# Reading a minibinder interface on RimI

The binder covers a mixed surface on the ribosomal protein S18 acetylase RimI from Eubacteriales: a largely hydrophobic patch of helix and strand, bordered by arginines and a proline-containing loop. The binder is a helical protein of 64 residues.

Target sequence: MKIKEQQYTLPTGEIVTIKSAGPEDAEKVKLLRETTARETHFMAREPEDGQMNIDRLTEGLKMFEESDKSFMVNAYFGDELVGDLGVALLRPHIKYLHRAYLGMSILQKYTGMGLGSAMMKIALEQARANGFEQVELGVFSDNERAQALYKKFGFKEYGKQPRAFKLQDGTYRDEIIMVNIFE

Starting binder: MKKYTEEELKEVARMMGMIMFLKGISVEDVEDILDELVREFVDEIDPGGFTDDDVDFIASELRQ

Modelled complex:
């Protein structure tokens, strides 16, 4: 499904449009995800893993658009996609229809400006409206900024995969698994 | 006996595909172990309910 289009004003006075990306935005999603993979080690994909497949991205965005409960929350400055967030139904069965998974990334130069908080607020409000009762995610153990954002919005650690990521310098990072169970 | 229709299996494939999309994982990244990943996904949904043919169908849908 597509969310209601909204605006967020950055501390600089610049206006960001928050809406759902569609299949027509696949090139912008590709650019954002490839850029964030170069900016930090906090993404699962490394630049050396090759280019992201545009047809796979197009089909993925179509799945979200056509879903009854799953949705994208994307931030645009002009024509540039600067933030990417998705909420997906975790499993199709009646016992699991209350559970969602969340993933997000924001271009480095737009971090620390309240944009992540604005996108998360919209995402959690929409998830509640869609009938989800909890949302889960994974995060790098050394991604302190992302963990602080998630804790601010009520996510709590409930699991850890030790040494889930091996960096190119040979060091390891754990994956922290967090859940936000709605009140 | 088949517990799930093809349309239900396609829906499972779509949901797994959406989770993979959010995690930044493409089918090409996991081709060698895709059938095992599908089996793990469906066993969390309904242990013992999905046949080997169901797993093969879901994996085929993800590969398209």
């Amino acid at each position: 499904m597509k969310i209601k289009e909204q605006q967020y004003t950055l501390p600089t006075g610049e206006i960001v449009t928050i809406k759902s990306a569609g299949p027509e935005d696949a090139e912008k999603v590709k650019l954002l995800r490839e850029t964030t993979a170069r900016e930090t080690h906090f993404m699962a994909r490394e630049p050396e893993d090759g280019q992201m497949n545009i047809d796979r991205l197009t089909e993925g965005l179509k799945m979200f658009e056509e879903s009854d409960k799953s949705f994208m929350v994307n931030a645009y400055f002009g024509d540039e996609l600067v933030g990417d967030l998705g909420v997906a139904l975790l499993r199709p069965h009646i016992k699991y229809l209350h559970r969602a998974y969340l993933g997000m990334s924001i271009l480095q130069k737009y971090t620390g400006m309240g944009l992540g908080s604005a996108m998360m607020k919209i995402a959690l409000e929409q998830a509640r409206a869609n009938g989800f009762e909890q949302v889960e995610l994974g995060v790098f153990s050394d991604n302190e900024r992302a963990q602080a954002l998630y804790k601010k919005f009520g996510f709590k650690e409930y699991g850890k995969q030790p040494r889930a990521f091996k960096l190119q310098d040979g060091t390891y990072r754990d994956e922290i698994i967090m859940v936000n169970i709605f009140e | 006996m088949k517990k799930y229709t093809e349309e239900e299996l396609k829906e499972v494939a779509r949901m797994m595909g959406m989770i993979m999309f959010l995690k930044g994982i493409s089918v090409e990244d996991v081709e060698d172990i895709l059938d095992e990943l599908v089996r793990e996904f469906v066993d969390e949904i309904d242990p013992g309910g999905f046949t080997d043919d169901d797993v093969d169908f879901i994996a085929s849908e993800l590969r398209q």

All structures and outcomes here come from computation, and none has been measured in an experiment. Each design adds mutations to the incumbent, the best design so far, and is compared with it.

## Design 1: Val12Trp, Met18Val, Glu28Pro

Is this variant predicted to outperform the incumbent?

Result: No, it is predicted to underperform by a wide margin.

In the starting binder, Val12 grazes the target's Pro92, Met18 rests against its Met63, Phe64 and Ser70, and Glu28 forms a salt bridge with its Arg56. The variant cannot be placed reliably on the target, so there are no new contacts to inspect and no single mutation to blame.

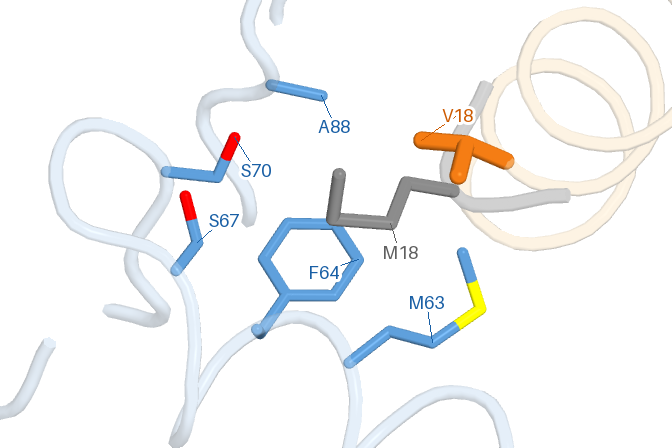
Met18Val beside the target's Met63, Phe64 and Ser70, with the old side chain gray, the new one orange and target residues blue. Throughout, dashed lines are the polar contacts of just the one model drawn; the text goes by what most predictions agree on, which may be fewer bonds.

## Design 2: Arg14Met

Were the binder to carry Arg14Met, how would it be expected to fare?

Result: Likely on par with the incumbent, which stays.

Both side chains lie against the target's Met63 from the binder's first helix. Arginine has a hydrocarbon stem that methionine can mimic, which suggests the charge matters little here.

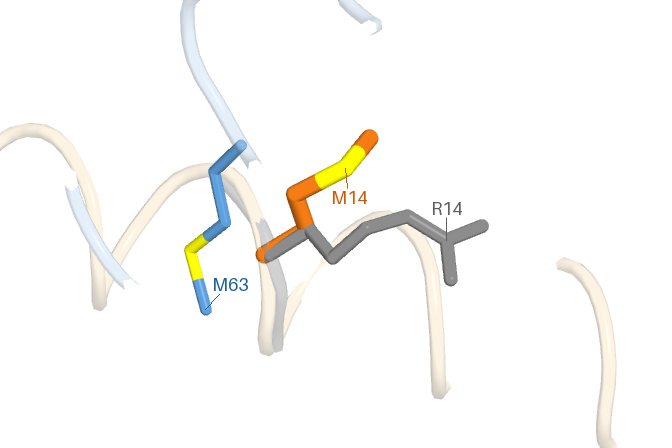
Arg14Met beside the target's Met63.

## Design 3: Arg63Glu

What is the call on Arg63Glu: keep, cut or indifferent?

Result: Indifferent; predicted binding is flat, and the mutation is not retained.

This third-helix position makes a backbone hydrogen bond to the target's Arg56 before and after. Such a bond need not depend on the side chain, which may be why reversing the charge is tolerated.

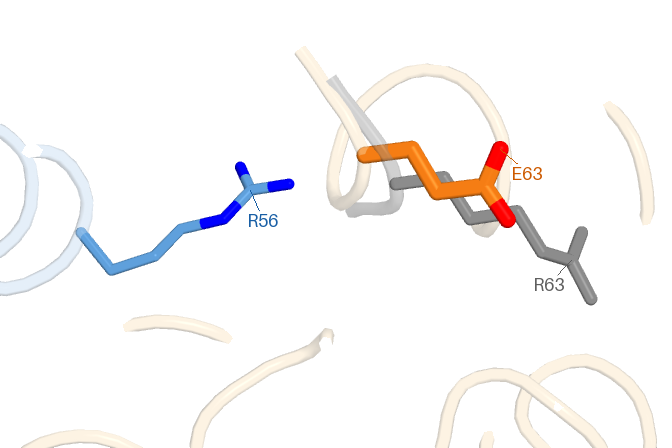
Arg63Glu near the target's Arg56.

## Design 4: Met18Phe, Glu28Val, Ile45Leu

Are these mutations likely to harm binding?

Result: Yes, they are predicted to be very harmful.

Valine cannot form Glu28's salt bridge, and phenylalanine is stiffer than Met18. Leucine reshapes a second-helix residue that touches the target's Arg91, Pro92 and His93. Without a dependable model of the complex, each remains only a suspect.

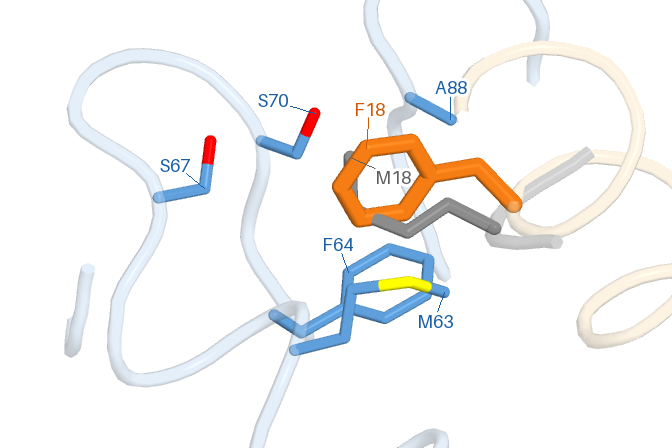
Met18Phe with the target's Met63, Phe64 and Ser70.

## Design 5: Phe21Met

Would you class Phe21Met as affinity-enhancing, affinity-reducing or neutral in the model?

Result: Affinity-reducing, by prediction.

The binder's Phe21 nestles among the target's Arg33, Leu57, Gly60, Leu61, Phe64 and Met72, with a backbone hydrogen bond to Arg33. The methionine variant yields no trustworthy pose. A flexible chain probably fills this pocket less well than a flat, rigid ring.

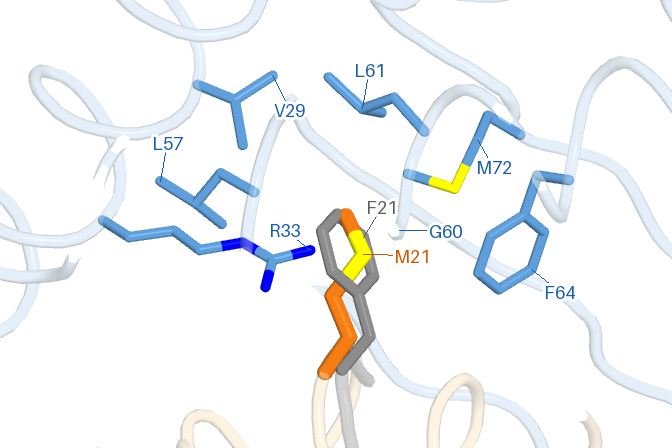
Phe21Met among the target's Arg33, Leu57, Leu61, Phe64 and Met72.

## Design 6: Arg14Pro, Leu22Tyr, Gln64Glu

Does this variant beat the incumbent in predicted binding?

Result: No, it falls far short in the model.

In the incumbent, Leu22 fits against the target's Phe64, Gly86, Val87 and Tyr101, while the terminal Gln64 makes a backbone hydrogen bond to the target's Arg56. Tyrosine might crowd the leucine site, and proline at 14 might disrupt the helix, but the variant's placement is too uncertain to tell.

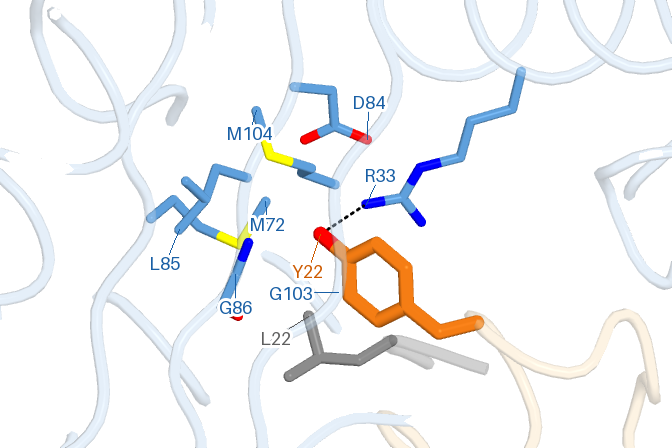
Leu22Tyr near the target's Arg33, Met72, Gly86 and Gly103.

## Design 7: Met15Ala

How would a binder carrying Met15Ala be expected to fare?

Result: Likely far better, and it becomes the incumbent.

The binder's Met15 touches the target's Leu89 and Pro92; alanine keeps only Pro92. In the second helix, the binder's Phe41 gains contact with the target's Arg91, while Ile45 leaves Pro92. One inference is that a small side chain lets the binder settle more comfortably against this loop.

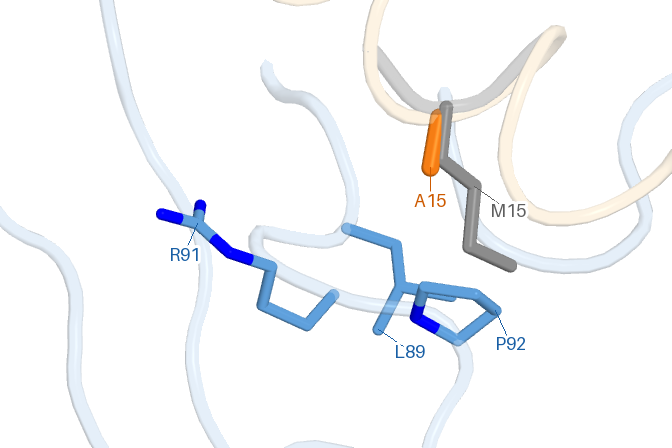
Met15Ala facing the target's Leu89, Arg91 and Pro92.

## Design 8: Met18Tyr, Glu28Ala, Ile45Asn

Keep, cut or indifferent?

Result: Cut; predicted binding worsens sharply.

These mutations put a bulky ring at 18, remove the charge that pairs with the target's Arg56, and make position 45 polar where isoleucine now meets the target's Arg91, His93 and Tyr96. No reliable pose emerges, and the effects cannot be separated.

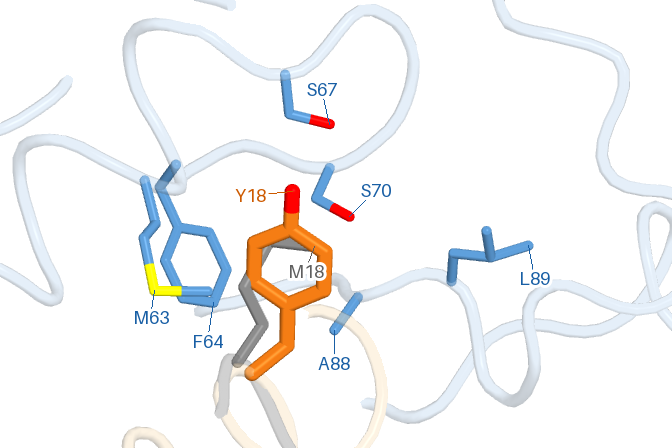
Met18Tyr near the target's Met63, Phe64 and Ala88.

## Design 9: Tyr4Glu, Glu28Arg, Phe41Gln

Is this combination likely to be harmful to binding?

Result: Yes, the predicted harm is large.

In the incumbent, Tyr4 only brushes the target's His93, and Phe41 leans on its Arg91. Glutamine removes that ring, and arginine at 28 could repel the target's Arg56. These are chemical guesses, since the variant has no convincing placement.

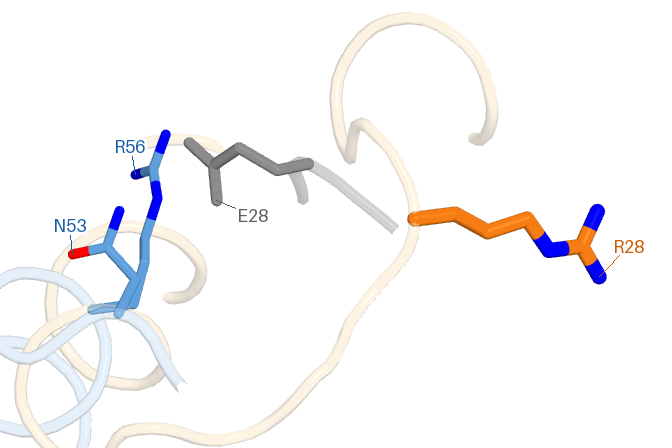
Glu28Arg, laid onto the earlier design's pose, near the target's Asn53 and Arg56.

## Design 10: Val12Ile, Gly17Tyr, Asp35Pro

Is the predicted effect affinity-enhancing, affinity-reducing or neutral?

Result: Affinity-enhancing in the model; all three mutations pass into the new incumbent.

The binder's Gly17 hardly reaches the target's Met63. Tyrosine spreads across the target's Arg56, Glu59, Gly60 and Met63 and hydrogen-bonds to the Arg56 backbone, as suits a ring with a polar tip. Ile12 keeps valine's contact with the target's Pro92, and position 35 has no lasting contact either way. The binder's Arg14 picks up the target's Met63, while Met18 loses Ser70. Tyr17 is the most visible change, but its contribution is not isolated.

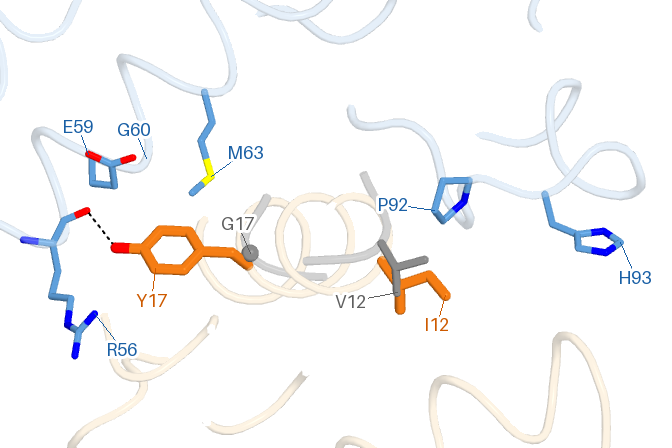
Gly17Tyr and Val12Ile with the target's Arg56, Glu59, Met63 and Pro92.

## Design 11: Glu44Leu

Is the Glu44Leu variant predicted to outperform the incumbent?

Result: No, predicted performance is on par, so Glu44 stays.

The binder trades a salt bridge with the target's Arg91 for packing against the same residue, keeping its backbone hydrogen bond to the target's Tyr96. Arginine offers both a charged tip and a hydrocarbon stem, so the two interactions may be comparable.

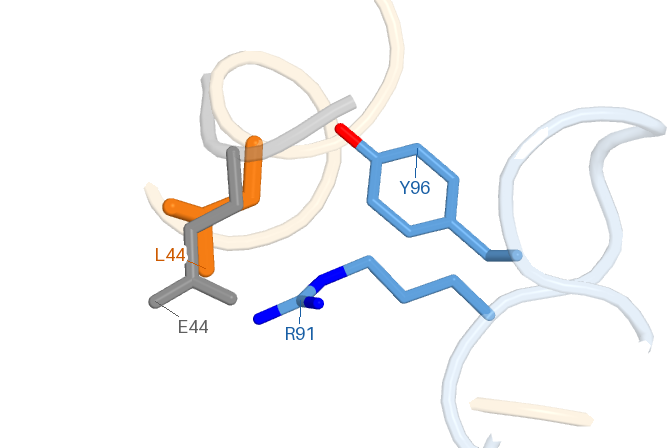
Glu44Leu beside the target's Arg91 and Tyr96.

## Design 12: Met18Tyr, Leu22Thr, Arg63Glu

With these mutations, how would the binder be expected to fare?

Result: Likely far worse than the incumbent.

The complex cannot be modelled with confidence. Arg63Glu is neutral alone in an earlier background, so suspicion falls on the binder's positions 18 and 22, which both contact the target's Phe64. Tyrosine may be too bulky for one, or threonine too short and polar for the other.

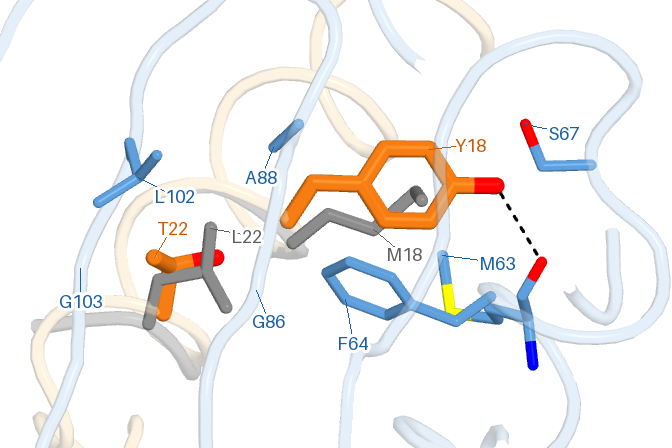
Leu22Thr and Met18Tyr around the target's Met63, Phe64 and Gly86.

## Design 13: Met18Val

What is the call on Met18Val alone: keep, cut or indifferent?

Result: Cut; predicted binding drops steeply.

Valine still touches the target's Met63 and Phe64 and adds Ala88, while the binder's Ile12 loses the target's Pro92. These contacts do not explain so large a drop. Perhaps the site needs methionine's long, flexible shape, which would also fit the poor results of designs carrying rings here.

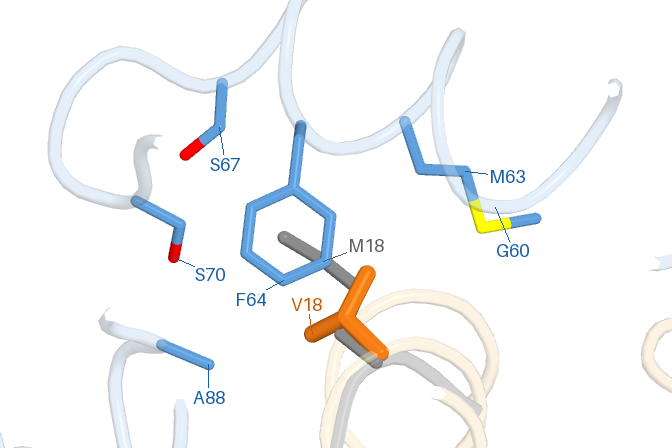
Met18Val among the target's Met63, Phe64 and Ala88.

## Design 14: Glu28Ser, Ile45Tyr, Gln64Trp

Are these mutations likely to hurt binding?

Result: Yes, they are predicted to be harmful.

Ser28 has no stable contact, so the salt bridge to the target's Arg56 disappears. Tyr45 keeps the target's His93 but exchanges Arg91 for Tyr96. Trp64 lies on the target's Arg56 and Glu59, where glutamine only skims Arg56. The binder's Tyr17 loses Glu59, and Ile12 gains His93. The new packing apparently fails to offset the losses.

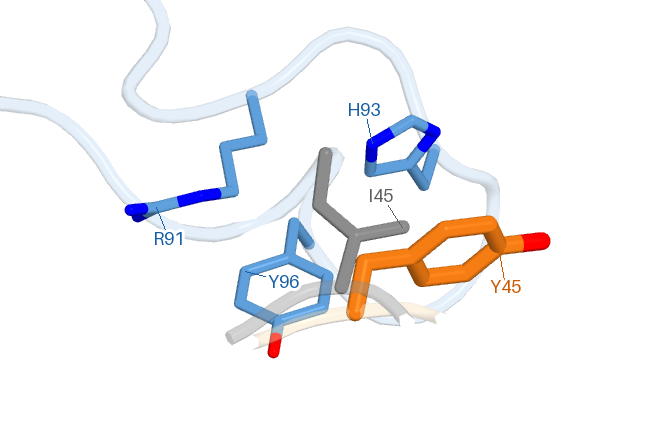
Ile45Tyr with the target's Arg91, His93 and Tyr96.

## Design 15: Ala15Tyr, Tyr17Ala, Phe41Met

Would the model class this variant as affinity-enhancing, affinity-reducing or neutral?

Result: Strongly affinity-reducing, by prediction.

Tyr15 reaches the target's Leu89 as well as Pro92, as Met15 does in the starting binder. Ala17 retains only the target's Met63, losing the hydrogen bond to Arg56. Met41 scarcely meets the target's Arg91, which Phe41 both packs against and engages through a backbone hydrogen bond. The binder's Ile12 also loses Pro92. Any of these changes could contribute.

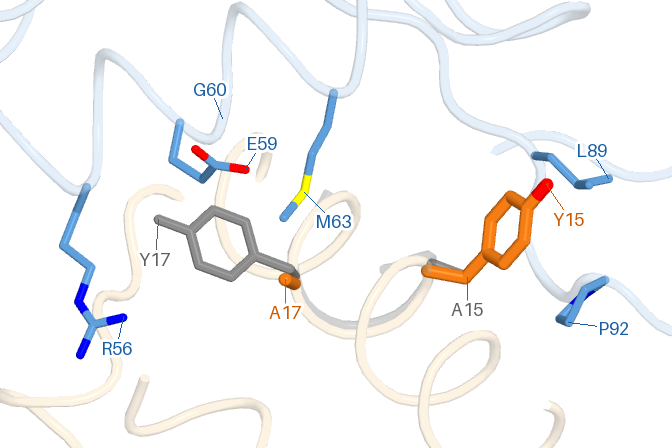
Tyr17Ala and Ala15Tyr with the target's Arg56, Met63, Leu89 and Pro92.

## What this target wants

The best design overall is Design 10, carrying Val12Ile, Met15Ala, Gly17Tyr and Asp35Pro. It is predicted to bind far better than the starting binder, with a confidently modelled interface.

Final binder: MKKYTEEELKEIARAMYMIMFLKGISVEDVEDILPELVREFVDEIDPGGFTDDDVDFIASELRQ

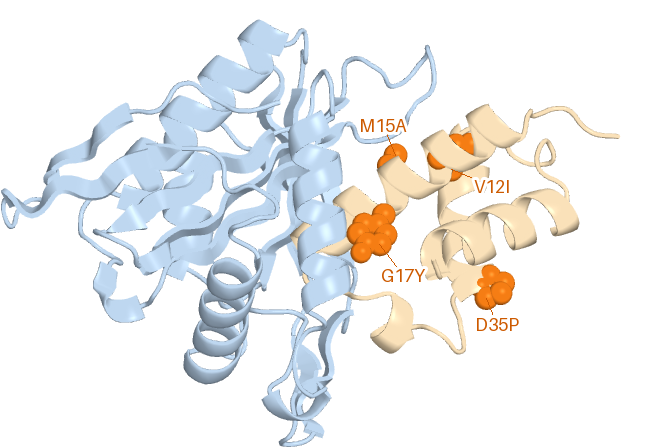
The final complex, with the target pale blue, the binder pale orange and side chains that differ from the start as orange spheres.

The predictions favor a first helix shaped closely to the target. Single mutations support phenylalanine at binder position 21, methionine at 18 and a small alanine at 15. Evidence from combined mutations points, less firmly, to tyrosine at 17 and leucine at 22.

Around that core, the predictions favor keeping the binder's Glu28 opposite the target's Arg56, and its Phe41 and Ile45 against the target's Arg91 loop, though none is tested alone. Binder positions 14, 44 and 63 each tolerate a change of charge. The changes to avoid, by these predictions, are bulk at 15, a short branched side chain at 18, loss of the ring at 21, and probably proline in the middle of the first helix.